# Reading a nanobody interface with a lipoyl-binding domain protein

The target, a lipoyl-binding domain-containing protein from Lactobacillaceae: MAVAFKETKYFWQEQLDPKSIRLGLTPEAQDELGRVKFVELPMVGELALGDTLVAVEAEKAVLDLPTPVAGKVTAVHTEISDDPELMNSQKHQDNWIADLLVD

The starting binder, a 121-residue nanobody: QWQLVESGGGLVQAGGSLRLSCTASGFSISTFTLGWYRQTAGNEREWVALIKSDGTAFYADSVKGRFTISRDNAKNTVYLQMNSLKPEDTAVYYCTAFRRDSATNKLLRYWGQGTPVTVSS

The target's site combines exposed hydrophobic residues, notably F38 on a strand and M43 on a loop, with the acidic E40, D51, E57 and D64. Its helical residues S81, D82 and P84 also belong to the site.

All structures and outcomes here come from computation, not from measurement. Numbering runs sequentially along each chain and follows no antibody scheme. Each mutant is made from the best design so far and compared with it, and every change is in the binder.

## Mutant 1

How do L50->Y and F58->E alter recognition of the target? Predicted recognition is about the same, so neither change is kept.

Both CDR2 residues start against target F38. Y50 holds that contact but loses target E57, while E58 finds no steady partner. New contacts elsewhere, including a hydrogen bond from binder K52 to the target's S81 backbone, may compensate.

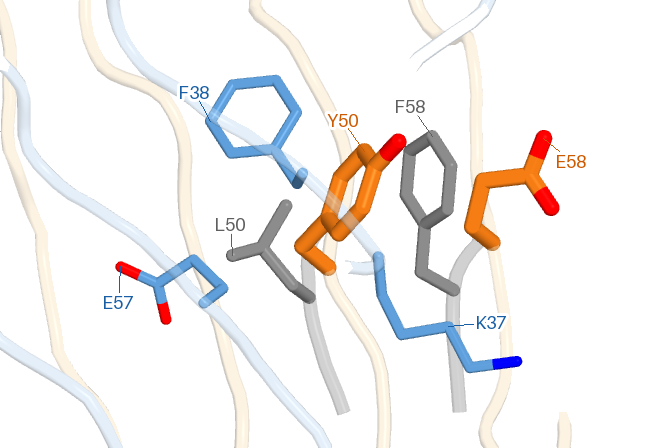
L50->Y and F58->E near target K37, F38 and E57, with old side chains gray, new ones orange and target residues blue. Here and below, any dashes link polar atoms that lie close in one sampled model; the text follows the consensus of the predictions, so the two can differ.

## Mutant 2

Would F58->P with N105->S help or hurt the interaction? It is predicted to hurt.

Binder F58 rests against target F38, while N105 in CDR3 hydrogen-bonds to the target's M43 backbone. The mutant cannot be placed reliably. Proline may distort CDR2, or serine may be too short to replace asparagine.

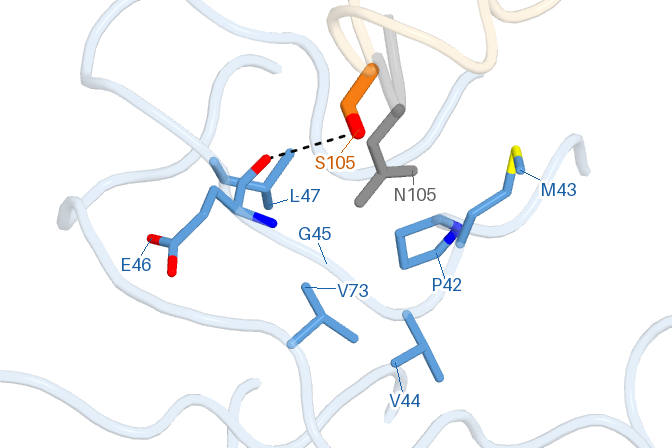
N105->S beside the target stretch from P42 to L47.

## Mutant 3

Do T33->L and L107->R sacrifice binding strength? Yes, predicted strength falls sharply.

T33 in CDR1 touches target F38, and L107 in CDR3 lies against target T52 and D64. No dependable model of the new complex emerges, but either larger side chain could crowd the interface.

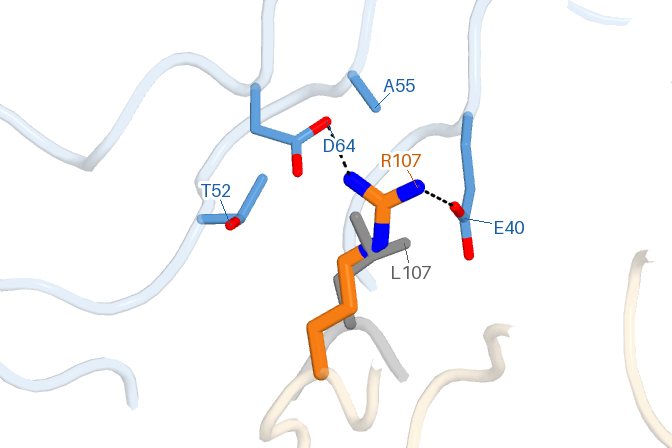
L107->R near target E40, T52, A55 and D64.

## Mutant 4

Is R100->I with N105->D a gain, a loss or neutral for binding? It is a large predicted loss.

In CDR3, R100 hydrogen-bonds to the backbone of target L41, T52 and L53, and N105 to that of target M43. The mutant's placement is uncertain. Isoleucine's side chain cannot donate hydrogen bonds, and aspartate brings negative charge to an acidic site, so either could contribute.

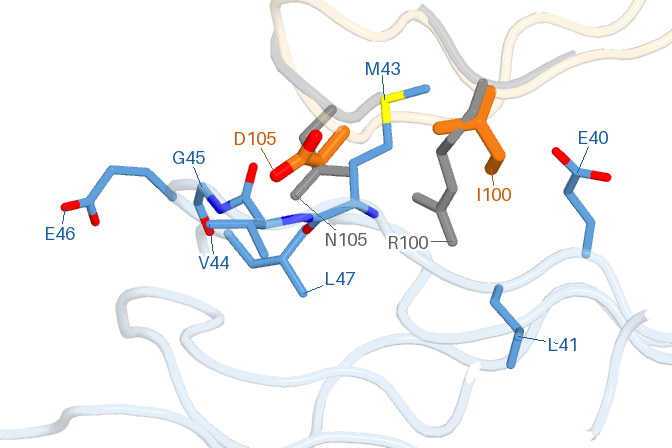
R100->I and N105->D, overlaid on the earlier design's pose, near target L41, M43 and E46.

## Mutant 5

Would F98->H and L107->E be expected to raise or lower binding? They would most likely lower it a great deal.

Binder F98, in CDR3, contacts target F38 and E40, while binder L107 contacts target T52 and D64. The new contacts are unresolved. Glutamate may be repelled by target D64, though histidine's share of the damage is unknown.

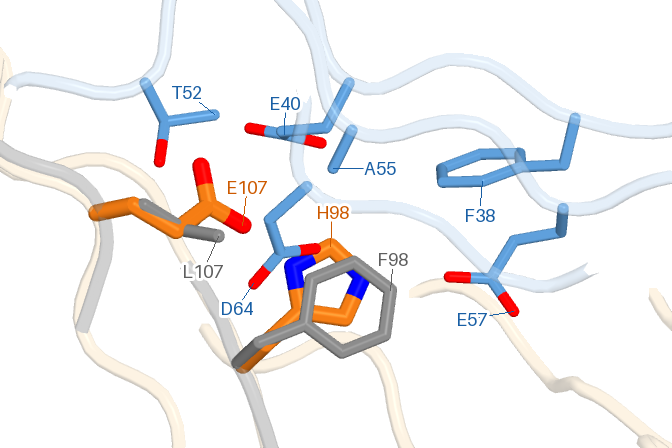
F98->H and L107->E, overlaid on the earlier design's pose, near target F38, E40, T52 and D64.

## Mutant 6

What do K52->Y and R100->T do to recognition? Modelled recognition becomes far worse.

K52 in CDR2 leans on target F38, and binder R100 lies along target P42 and M43 as it reaches the backbone. With no trustworthy structure, one can only infer that threonine is too short or tyrosine too bulky.

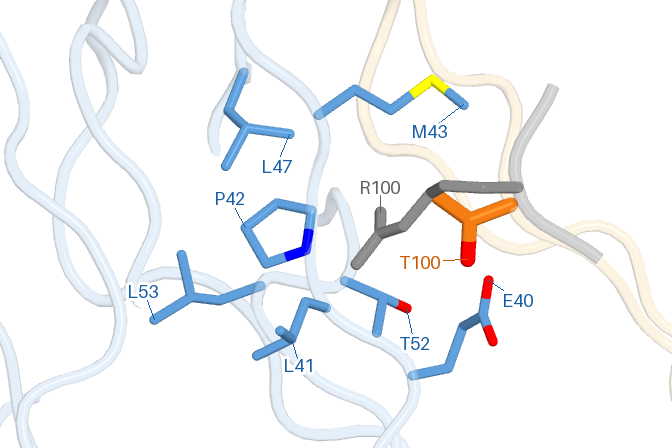
R100->T, overlaid on the earlier design's pose, near target L41, P42, M43, T52 and L53.

## Mutant 7

Does K106->H with R109->N cost binding strength? Yes, the predicted cost is large.

These CDR3 residues form salt bridges, K106 with target D51 and R109 with target E57 and D64. The mutant has no clear docking position, plausibly because it removes positive charge facing those acids.

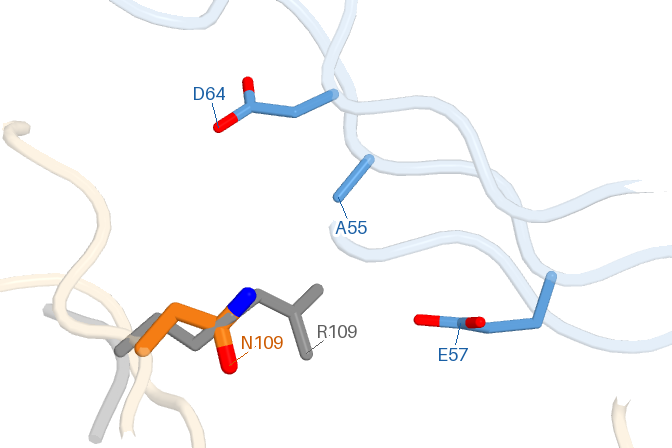
R109->N near target A55, E57 and D64.

## Mutant 8

Should R100->Y with D101->M count as a gain, a loss or neutral? It counts as a heavy loss in computed binding.

Binder D101 only grazes target M43, whereas its CDR3 neighbour R100 bonds to the target backbone. The bound arrangement becomes uncertain. Losing arginine is the likelier cause, although D101 could help shape the loop.

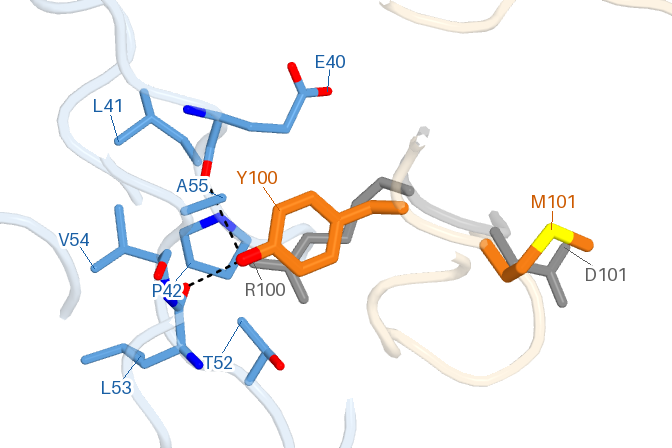
R100->Y and D101->M near target L41, P42, T52 and L53.

## Mutant 9

Are F98->R and N105->F expected to raise or lower binding? They are predicted to raise it greatly, and this mutant becomes the best design so far.

Binder R98 gives up phenylalanine's contact with target F38 and forms salt bridges with target E40 and E57, a good match of charges. Binder F105 trades the hydrogen bond to target M43 for contact along target M43 to E46.

Elsewhere, binder T33 and K52 gain hydrogen bonds to target E40 and S81, respectively. Binder S102 leaves target M43, and binder R109 loses its bridge to target E57. Neither change is tested alone.

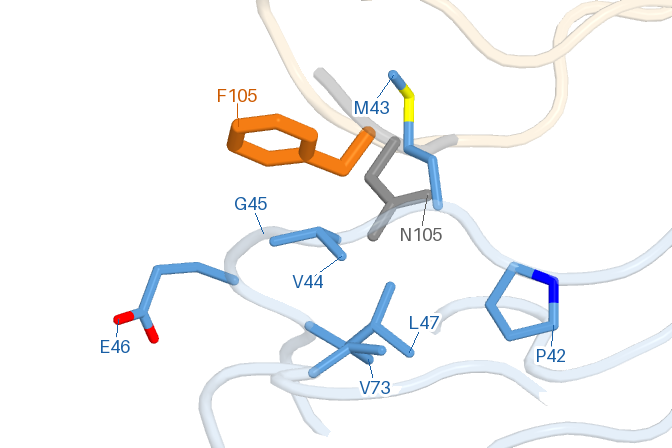
N105->F beside target M43, V44, G45 and E46.

## Mutant 10

How does recognition respond to R100->N and L107->N? It worsens greatly in the prediction.

Binder R100 still bonds to the target backbone before the change, and binder L107 touches target T52. The mutant's contacts cannot be assigned. Asparagine may lack the reach of the first residue and the nonpolar surface of the second.

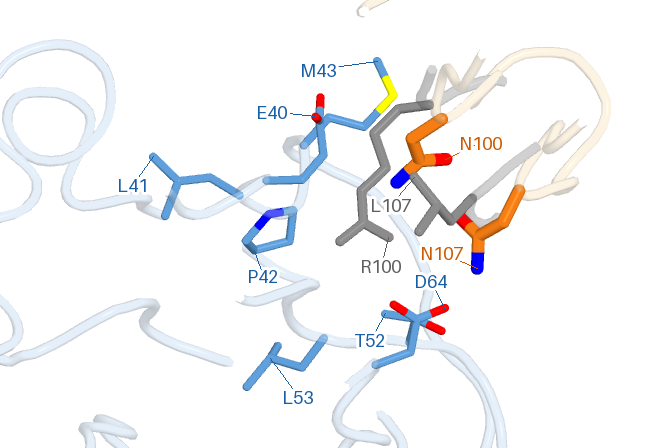
R100->N and L107->N, overlaid on the earlier design's pose, near target L41, T52 and L53.

## Mutant 11

Would T33->R with L50->Y help or hurt? It hurts predicted binding badly.

Both original residues touch target F38, and binder T33 also hydrogen-bonds to target E40. No convincing complex results. Since L50->Y is tolerated in mutant 1, crowding by R33 is the stronger suspect, though the surrounding sequence differs.

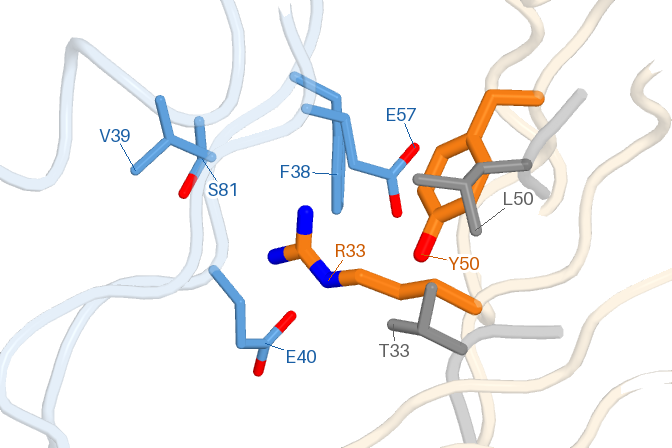
T33->R and L50->Y near target F38, E40 and E57.

## Mutant 12

Is binding strength sacrificed by L107->Q and R109->N? Yes, much of the computed strength is lost.

Binder L107 meets target T52, and binder R109 pairs with target D64. Where the replacements sit is unclear. The neutral amides may give up useful nonpolar contact, charge pairing or both.

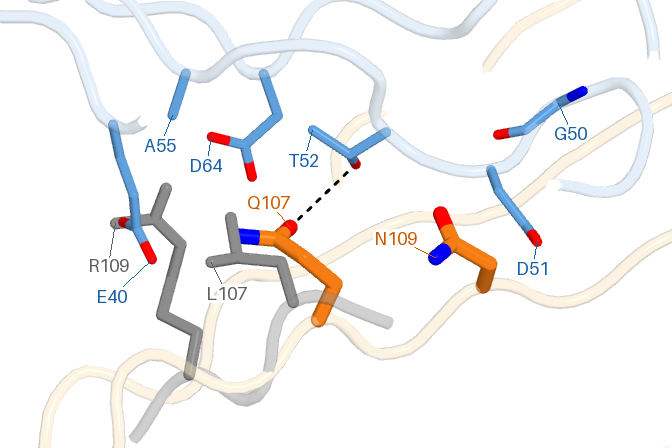
L107->Q and R109->N near target D51, T52 and D64.

## Mutant 13

Does L50->F with R109->Y amount to a gain, a loss or neither? It amounts to a large loss in predicted binding.

Binder L50 fits against target F38 and E57, while binder R109 bridges to target D64. The mutant yields no reliable geometry, so contacts cannot show which aromatic ring is at fault.

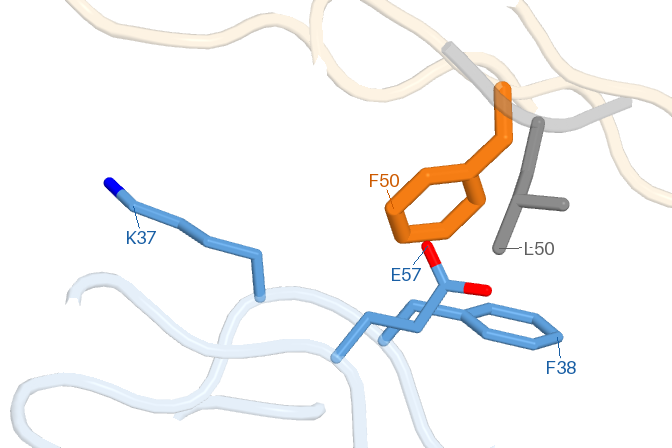
L50->F near target K37, F38 and E57.

## Mutant 14

Should F105->N and R109->Y raise or lower binding? They are expected to raise it, and this mutant, which retains R98, becomes the best design so far.

Where phenylalanine lay along the target's surface, the restored N105 hydrogen-bonds to the backbone of target M43 and E46 and touches target L47. Binder Y109 replaces the salt bridge to target D64 with a hydrogen bond and close packing.

Either change may drive the gain. The result suggests that L50->F is the trouble in mutant 13 and that F105 is not needed to sustain mutant 9's advance.

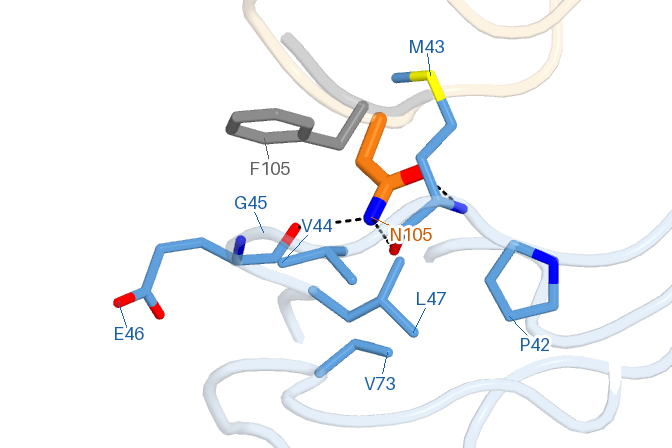
F105->N beside target M43, E46 and L47.

## Mutant 15

How do K52->L and F58->D affect recognition? Predicted recognition deteriorates severely.

Binder K52 now touches target F38, hydrogen-bonds to target S81 and forms a salt bridge with target D82. Binder F58 contacts target F38 and P84. The mutant's orientation is unsettled, perhaps because leucine lacks lysine's polar tip and aspartate is a poor cover for a hydrophobic patch.

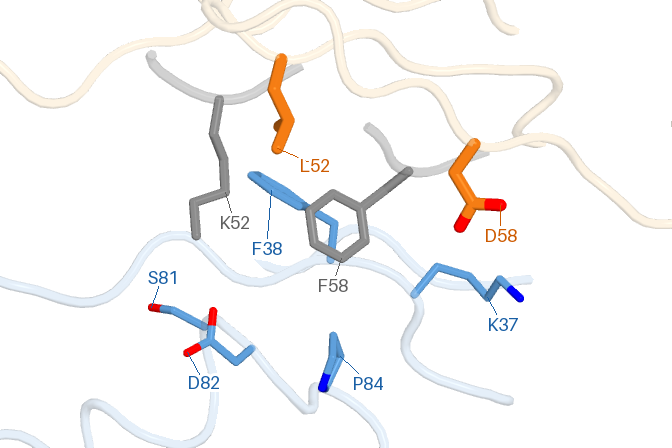
K52->L and F58->D near target F38, S81, D82 and P84.

## Mutant 16

Do T33->H and L50->A help or hurt the interaction? They are predicted to hurt it greatly.

Binder H33 stays against target F38 but loses threonine's hydrogen bond to target E40. The small A50 loses leucine's contact with target F38 and only brushes target E57.

Binder R98 swaps its salt bridge from target E40 to D64, and binder K52 loses a hydrogen bond to target S81. New contacts from framework Y37 and W47 to target E57 apparently fail to compensate.

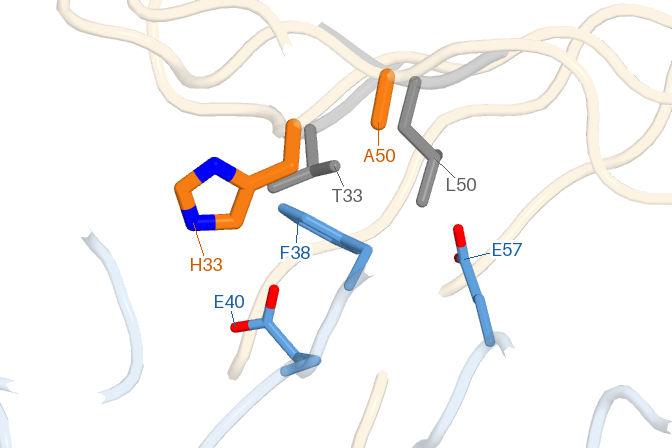
T33->H and L50->A near target F38, E40 and E57.

## Mutant 17

Do L50->K and N105->V give up binding strength? Yes, modelled strength drops steeply.

Binder L50 offers target F38 a nonpolar surface, and binder N105 bonds to the backbone of target M43 and E46. No credible binding mode is found. Lysine may bury a charge awkwardly, and valine's side chain cannot make those hydrogen bonds.

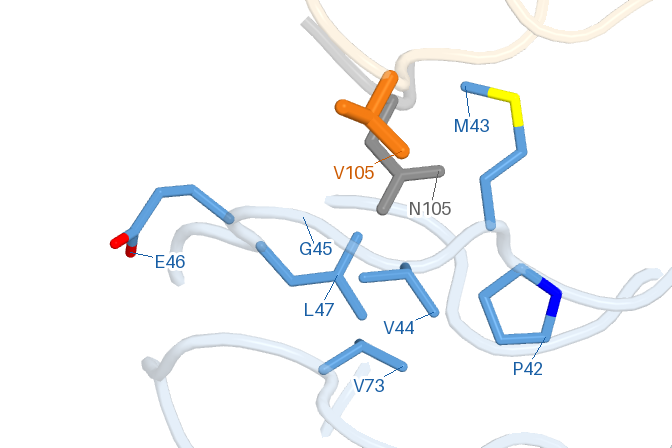
N105->V, overlaid on the earlier design's pose, near target M43, E46 and L47.

## The resulting design

The best design overall is mutant 14: QWQLVESGGGLVQAGGSLRLSCTASGFSISTFTLGWYRQTAGNEREWVALIKSDGTAFYADSVKGRFTISRDNAKNTVYLQMNSLKPEDTAVYYCTARRRDSATNKLLYYWGQGTPVTVSS

It differs from the start by F98->R and R109->Y. Its predicted binding is far better, and its interface is modelled with confidence.

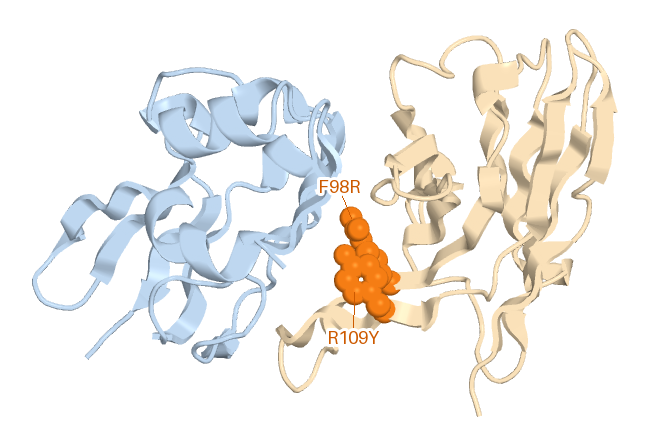
The whole complex, with the target pale blue, the binder pale orange, and F98->R and R109->Y as orange spheres.

## What this target wants from a binder

The predictions favor a CDR3 that matches the target's acids and exposed backbone. Binder R98 pairs with target E40 and E57, and binder K106 with target D51. The long R100 and the amide of N105 supply hydrogen bonds to the target backbone. Nonpolar L107 covers target T52, while Y109 engages target D64 without needing a charge.

Around target F38, they favor a close fit from the binder's small polar T33, medium-sized nonpolar L50 and aromatic F58, with K52 extending to target S81 and D82. Framework Y37 and W47 also make contact but are never varied.

The predictions argue against replacing binder R100, enlarging T33 or making L107 polar, since every such mutant fares far worse. Alanine, lysine and phenylalanine at binder position 50 also look risky, although tyrosine is tolerated alongside E58. Because all changes come in pairs, these preferences for single positions remain inferences.